The binder covers a largely hydrophobic surface on the Gluconobacter inhibitor of vertebrate lysozyme, where a loop and its flanking helical segments lie beside a group of β-strands.

Target sequence: MKLKLFAAMLPLIALSTSLASAEVPTTQELLSRSGFKEAYKSMITLPAWVVSGQGTSTPVEYFSQDGKRYALGHMCKPHDCAAQQLEIVMADDHSGAWGLLSIKASSALKQTLLGSPEPAVEKVLRDAYSKNNSAN

The starting design is a helical minibinder of 94 residues: SPEAEREARRKLANLISPLEIMGEAEELREEYPEAYEEAARKIIKSILEVAEVMGDRALKEAAERAKEALEAGDREKLRRRMEELREAAERALQ

The predicted pose of the binder on its target:
């Protein structure tokens, strides 16, 4: 029964998103939900705008890895969006949250990992930053 | 074990940048002092674990001094101890 429910839930989630015209949540909306909020607070959150979780945000993207579902989100500092960005991965089972904080100053980029991501999650975060910030 | 030591060094390396941000984070310390202290607590805990695996006494002592400042609620001392901890972590990775 659980395997059928789990499998049925995965197709229904995908179909419901497409058929119902429902928007996936924004990163900020997902972080406010029970479970995700606690996971976010359990990682190291820096600097101040990351602590508040009140960044300018885009819809999350879902992906699967090793049989688990994750949300990949993006936020940036209000009024300074190009200069301070956060990529964040959140486990759908609320087991953790991991971030890549990217701060640009003049010609320098400083990137900071939050939450001690494993290498596979680190790669997802770094690839997401590159996609969101590719030249031209 | 050699594998455990490699993993400990990797974890420590990933804490350098958070430590740098904390050193520059006047807004965080002023507006979110409890969040600053919670970030410090998590980093200190991680570094104590890493220092044990690596057998690095200077790193352990720097983390213990930061923990003492945190437990005392002495925010200016904590700021200084966290900067010293960053320096000790950088030396440990040399």

All structures and binding outcomes here come from computation, not from experiment. Each step makes substitutions in the parent, meaning the best design so far. Target residues are always identified as such, and all others belong to the binder.

## Step 1: Leu15Pro and Tyr32Gln

Leu15, in helix 1, has no lasting target contact, while the loop residue Tyr32 rests against target Ala48 and Val51. The pair is predicted to weaken binding severely, and the variant cannot be placed reliably on the target. Proline may disrupt the helix, and glutamine may be a poor substitute for an aromatic ring on a nonpolar patch.

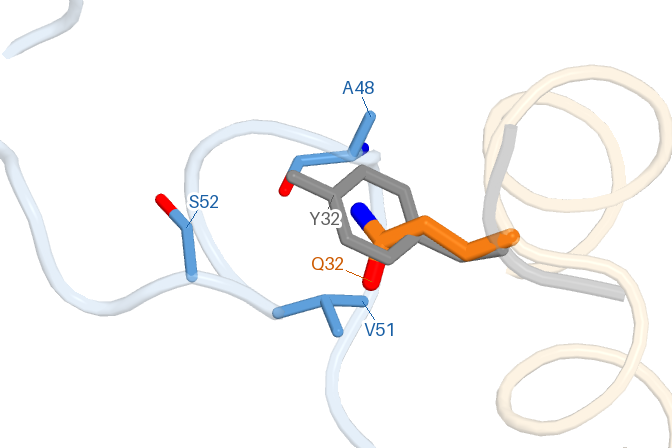
Tyr32Gln overlaid on the parent's pose near target Ala48 and Val51, with the old side chain gray, the new one orange and target residues blue. Throughout, dashed lines are the polar contacts of just the one model drawn; the description keeps to bonds found in a majority of the models.

## Step 2: Glu24Met and Tyr32Phe

Glu24, in helix 1, grazes target Lys110, and Tyr32 covers target Ala48 and Val51. This combination is predicted to be very damaging. No dependable complex emerges, so it is unclear whether the lost charge or the lost hydroxyl matters more.

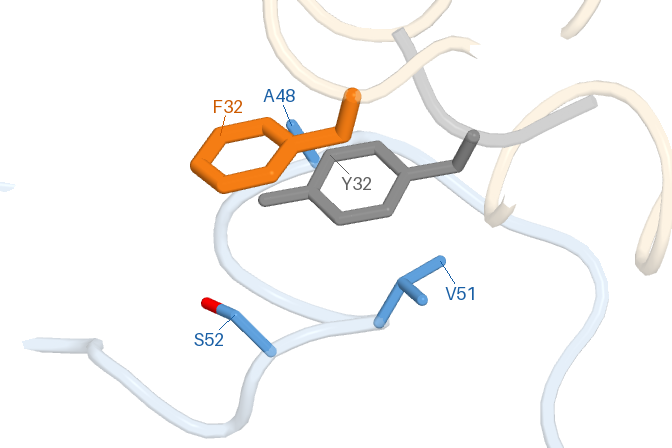
Tyr32Phe beside target Ala48, Val51 and Ser52.

## Step 3: Glu20Arg and Ala35Leu

Glu20, in helix 1, forms a salt bridge with target Lys110, and Ala35, in helix 3, touches target Val51. Binding is predicted to diminish sharply, and the binder's position becomes uncertain. Arginine plausibly turns attraction into repulsion, while leucine may crowd a spot that suits a methyl group.

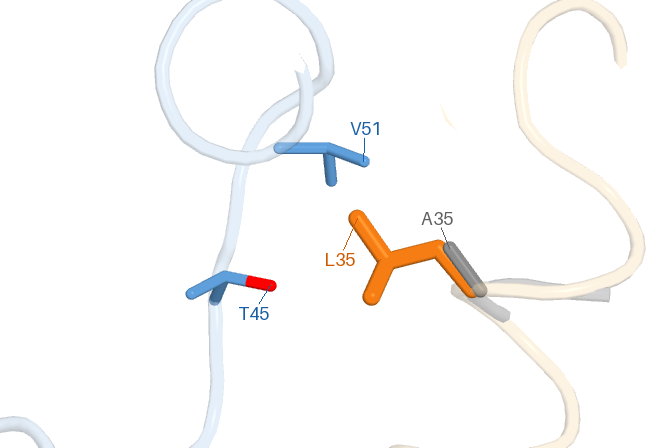
Ala35Leu overlaid on the parent's pose, with target Thr45 and Val51.

## Step 4: Glu27Met and Lys42Arg

Glu27, in helix 2, leans on target Ala48. Lys42, in helix 3, lies against target Ile44 and hydrogen-bonds to the backbone of target Lys41, Ser42 and Met43. Replacing both is predicted to weaken binding greatly. With no trustworthy bound structure, the loss cannot be assigned to either substitution.

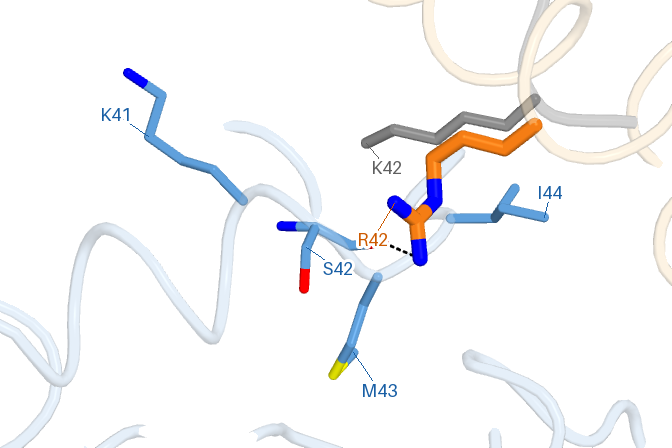
Lys42Arg with target Lys41 through Ile44.

## Step 5: Pro18Leu and Ala58Arg

Pro18, in helix 1, touches target Thr112, whereas Ala58, in helix 4, has no regular partner on the target. Together the substitutions are predicted to boost binding substantially, and both are carried forward.

Leu18 keeps the contact with target Thr112 and also reaches target Ile44 and Leu46, bridging strand and loop. Asn14 gains a hydrogen bond to the backbone of target Leu113, and Ile21 now meets target Ile103. Leucine probably buries more hydrophobic surface while restoring the helical backbone hydrogen bond that proline cannot donate. Arg58 stays out of the interface, though an indirect contribution remains possible.

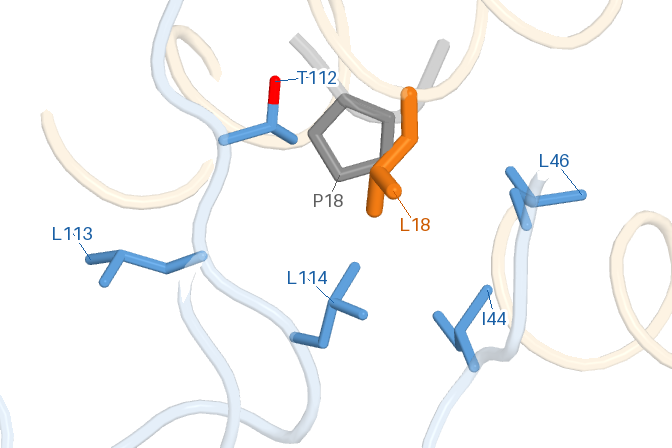
Pro18Leu among target Ile44, Leu46 and Thr112.

## Step 6: Ala35Leu and Lys42Tyr

Ala35 touches target Val51. In this parent, Lys42 contacts target Ile44 and bonds to the backbone of target Lys41 and Ser42. The change is predicted to be highly damaging.

Leu35 and Tyr42 keep the nonpolar contacts, but tyrosine trades the backbone bonds for one to target Ser116. Leu18 also loses target Ile44, and Tyr32 loses target Ala48. Lysine's amine probably suits the carbonyls at the end of the target helix, and extra bulk at either position may disturb the fit.

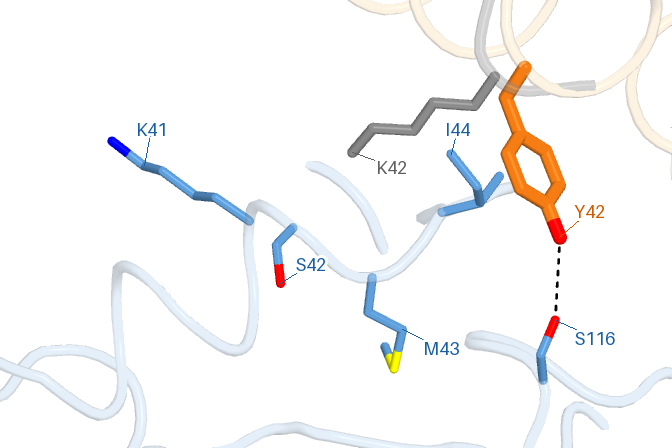
Lys42Tyr with target Lys41, Ser42, Ile44 and Ser116.

## Step 7: Lys42Arg and Ile43Val

Both helix 3 residues contact target Ile44, and Lys42 adds its backbone bonds. These substitutions are predicted to be tolerated, with no real gain, so the parent stays.

Arg42 still bonds to the backbone of target Ser42 and lies against target Ile44, which Val43 only brushes. Another long, positive hydrogen-bond donor can apparently stand in for lysine. That casts suspicion on Glu27Met in step 4, although the parent there is different.

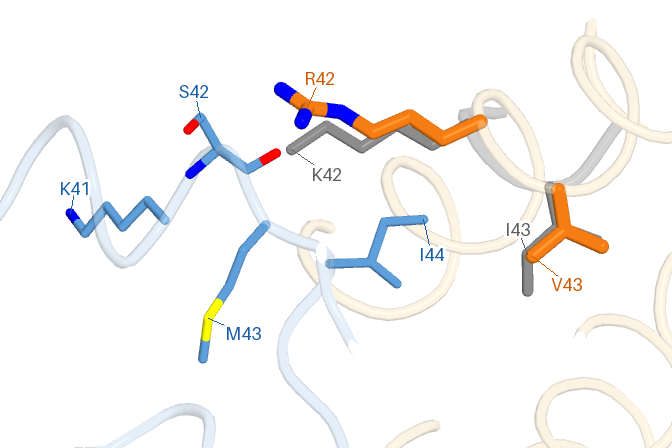
Lys42Arg and Ile43Val near target Ser42 and Ile44.

## Step 8: Glu27Ala and Ile43Val

Glu27 meets target Ala48, and Ile43 meets target Ile44. Shortening both is predicted to diminish binding markedly. Neither new residue holds a contact, and Ser17 stops nestling against target Thr112, although Asn14 gains a hydrogen bond to that threonine. Since Val43 is tolerated in step 7, the loss of Glu27 is the likelier cause.

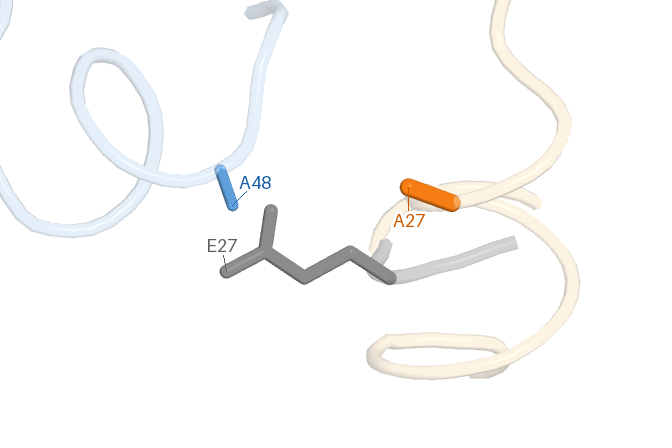
Glu27Ala opposite target Ala48.

## Step 9: Ile43Leu and Arg75Lys

Ile43 sits against target Ile44, while Arg75, in helix 5, is outside the interface. Predicted binding is essentially unchanged, and the parent is kept. Leu43 preserves the contact and Lys75 makes none, suggesting that position 43 accepts aliphatic side chains of different shapes.

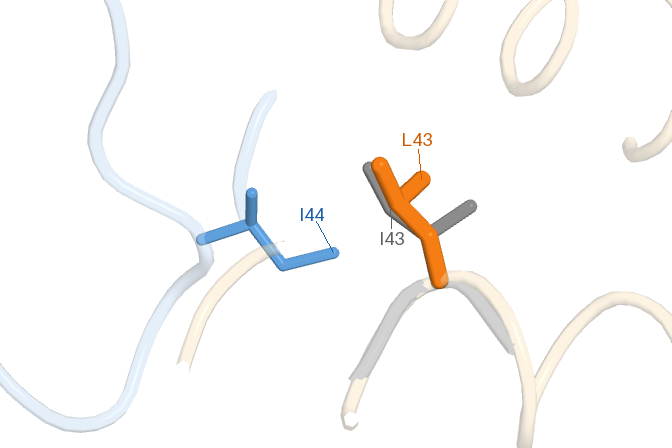
Ile43Leu beside target Ile44.

## Step 10: Ser17Leu and Ile43Thr

Ser17, in helix 1, lies against target Thr112, and Ile43 against target Ile44. The pair is predicted to weaken binding drastically, leaving no well-defined complex. Leucine may be too large for the serine's space, or threonine too polar for its hydrophobic neighbor.

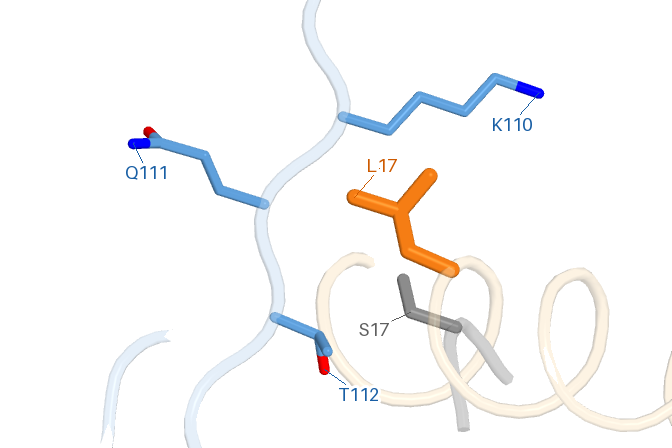
Ser17Leu with target Lys110, Gln111 and Thr112.

## Step 11: Asn14Leu and Ile21Val

In helix 1, Asn14 touches target Leu113 and bonds to its backbone, while Ile21 contacts target Leu46, Ile103 and Thr112. Replacing them is predicted to be severely damaging, and the binding mode is unresolved. Leucine's side chain cannot hydrogen-bond and valine fills less space, so either could be responsible.

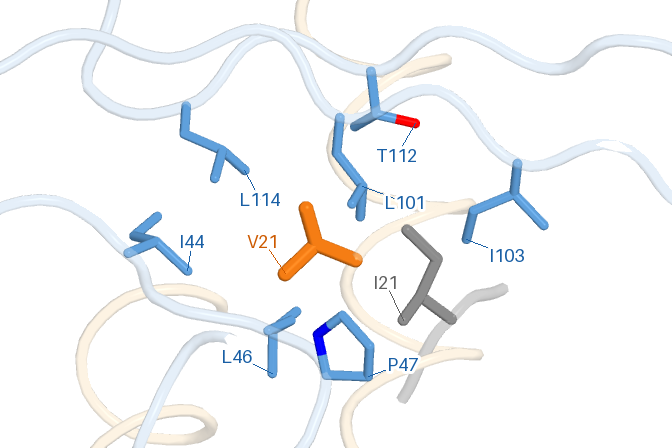
Ile21Val overlaid on the parent's pose, among target Leu46, Ile103 and Thr112.

## Step 12: Asn14Leu and Lys42Glu

Asn14 bonds to the backbone of target Leu113, and Lys42 to that of target Lys41 and Ser42. Binding is predicted to diminish steeply, with no credible placement of the binder. Both polar anchors are probably lost, and glutamate would bring negative charge toward backbone carbonyl oxygens.

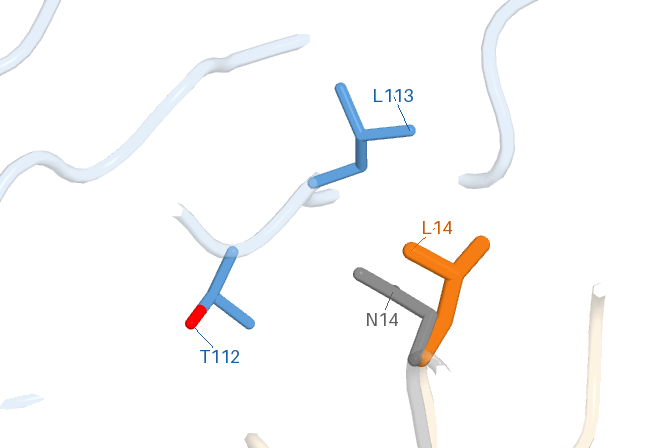
Asn14Leu overlaid on the parent's pose, beside target Thr112 and Leu113.

## Step 13: Ala39Asn and Lys42Glu

Ala39, in helix 3, lightly brushes target Ile44 and Leu46, a turn away from Lys42 and its bonds to the target backbone. The substitutions are predicted to weaken binding greatly. The complex is too uncertain to interpret, but the charge reversal shared with step 12 is a reasonable suspect.

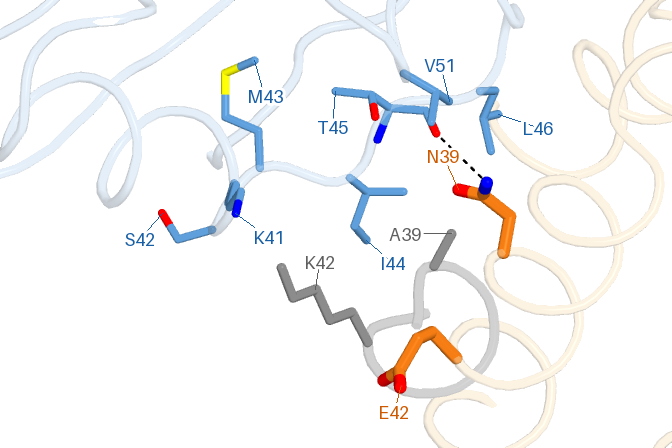
Ala39Asn and Lys42Glu along target Lys41 through Leu46.

## Step 14: Asn14Leu and Ser17Gln

Asn14 and Ser17 contact adjacent strand residues, target Leu113 and Thr112 respectively. This pair is predicted to be very damaging, and no convincing arrangement results. Every variant with Leu14 has fared badly, which implicates the lost hydrogen bond without isolating it. Glutamine may also crowd the strand.

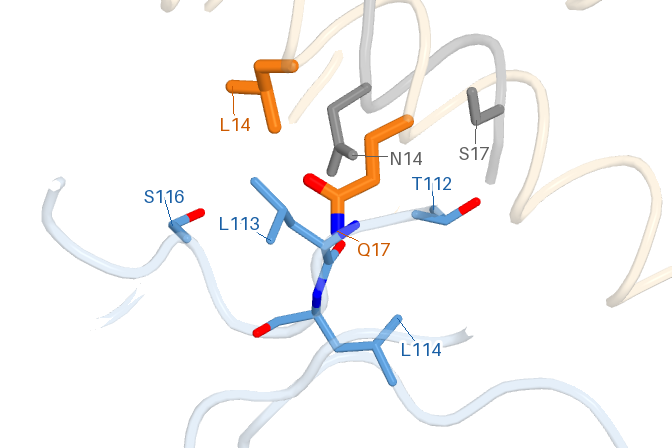
Asn14Leu and Ser17Gln overlaid on the parent's pose, near target Thr112 and Leu113.

## Step 15: Asn14Tyr and Ala39Ser

Asn14 holds the backbone of target Leu113, and Ala39 skims target Ile44 and Leu46. Here binding is predicted to diminish heavily, without a reliable docking position. Tyrosine can hydrogen-bond, but its hydroxyl probably lies too far out to replace the short amide. The serine's part is unknown.

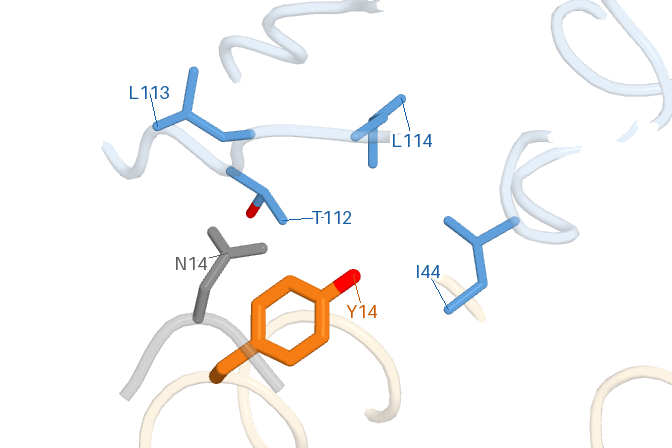
Asn14Tyr with target Thr112, Leu113 and Leu114.

## Step 16: Ala39Glu and Ser46Asn

Ala39 has only glancing contact with target Ile44 and Leu46, and Ser46, further along helix 3, has none that persists. The pair is predicted to be advantageous, and this variant becomes the parent.

Glu39 hydrogen-bonds to both the backbone and the side chain of target Thr45 and rests against target Thr45 and Leu46. Asn46 just reaches target Ile44. Elsewhere, Leu28 picks up target Ala48, while Ile21 loses target Thr112, Tyr32 loses target Ala48 and Ala35 loses target Val51. Glutamate's hold on the loop's polar groups probably outweighs these losses, though Asn46 may share the credit.

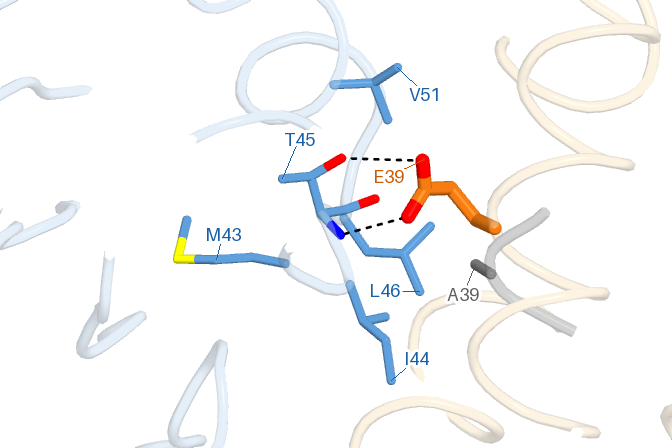
Ala39Glu beside target Ile44, Thr45 and Leu46.

## Step 17: Asn14Ile and Glu27Gly

Asn14 bonds to the backbone of target Leu113, and Glu27 leans on target Ala48. The substitutions are predicted to weaken binding sharply, leaving the binder's orientation in doubt. Isoleucine lacks the amide, while glycine removes the contacting side chain and may loosen helix 2.

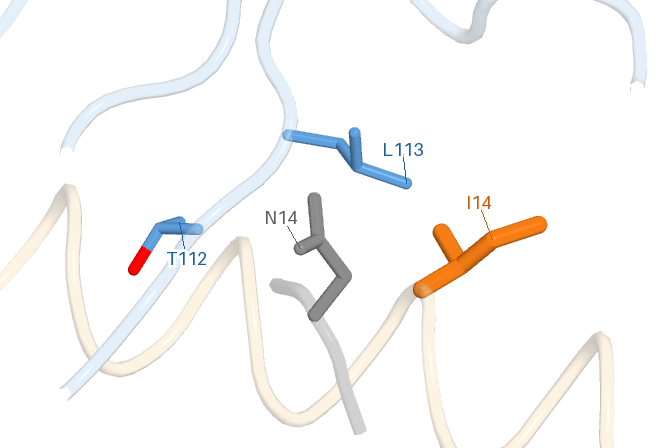
Asn14Ile overlaid on the parent's pose, with target Thr112 and Leu113.

## Step 18: Leu18Phe and Asn46Gly

Leu18 spans target Ile44, Leu46 and Thr112, and Asn46 grazes target Ile44. This change is predicted to be strongly damaging. Phe18 keeps target Leu46 and Thr112 but exchanges target Ile44 for target Leu114, and Gly46 has no lasting contact. The ring may fit less well between loop and strand, or glycine may destabilize helix 3.

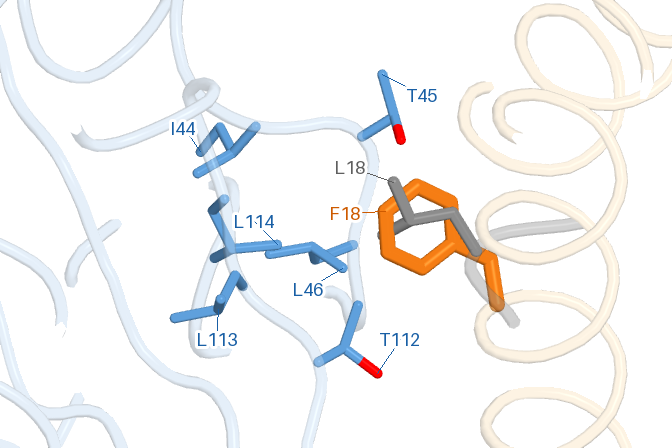
Leu18Phe among target Ile44, Leu46, Thr112 and Leu114.

## Step 19: Leu18Lys and Glu39Asn

Leu18 sits among target Ile44, Leu46 and Thr112, while Glu39 bonds to target Thr45 and touches target Leu46. Binding is predicted to diminish greatly.

Lys18 keeps leucine's partners and adds a bond to the backbone of target Leu113, and Asn14 gains bonds to target Thr112. Asn39 retains the backbone bond to target Thr45 but not the side-chain bond, and Ser17, Leu28 and Lys42 each give up some contact. The added hydrogen bonds probably cannot repay these losses and the cost of putting a charge among hydrophobic residues.

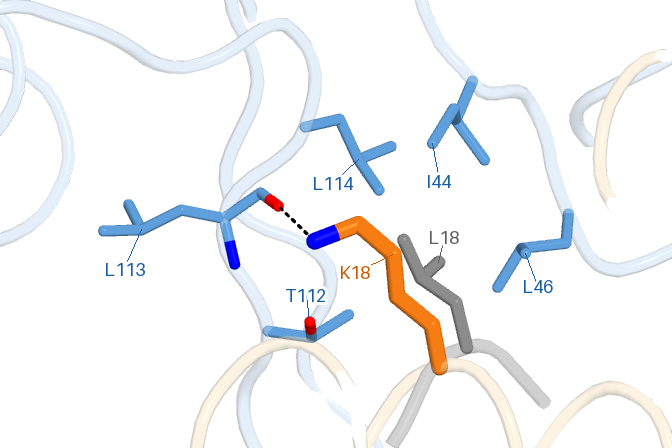
Leu18Lys with target Ile44, Leu46, Thr112 and Leu113.

## What this target wants from a binder

The best design is that of step 16. It carries Pro18Leu, Ala39Glu, Ser46Asn and Ala58Arg, which together are predicted to strengthen binding greatly over the start.

Final sequence: SPEAEREARRKLANLISLLEIMGEAEELREEYPEAYEEEARKIIKNILEVAEVMGDRRLKEAAERAKEALEAGDREKLRRRMEELREAAERALQ

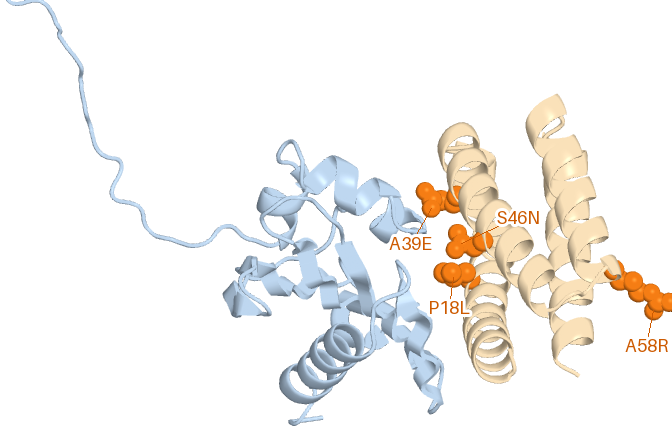
The final complex, with the target pale blue, the binder pale orange and the side chains that differ from the start as orange spheres.

The predictions favor an aliphatic center. Leu18 bridges target Ile44, Leu46 and Thr112, supported by Ile21 on target Leu46, Pro47 and Ile103, and by Met22 on target Leu46. Position 43, beside target Ile44, appears to accept isoleucine, leucine or valine. At the edge, Glu27 and Leu28 cover target Ala48, with Leu28 also reaching target Val51.

Around that center, they favor polar side chains of the right reach, several of which grip the target's backbone: asparagine at 14 for target Leu113, glutamate at 39 for target Thr45, and lysine or arginine at 42 for the helix end around target Ser42. The small Ser17 pairs with target Thr112, and the acidic Glu20 with target Lys110.

Because the substitutions come in pairs, advice on any single position is an inference. With that caution, the predictions argue against proline or glycine in the interface helices, charge reversal at 20 or 42, larger residues at 17 or 35, an aromatic ring or positive charge at 18, and replacing Asn14 or Glu27.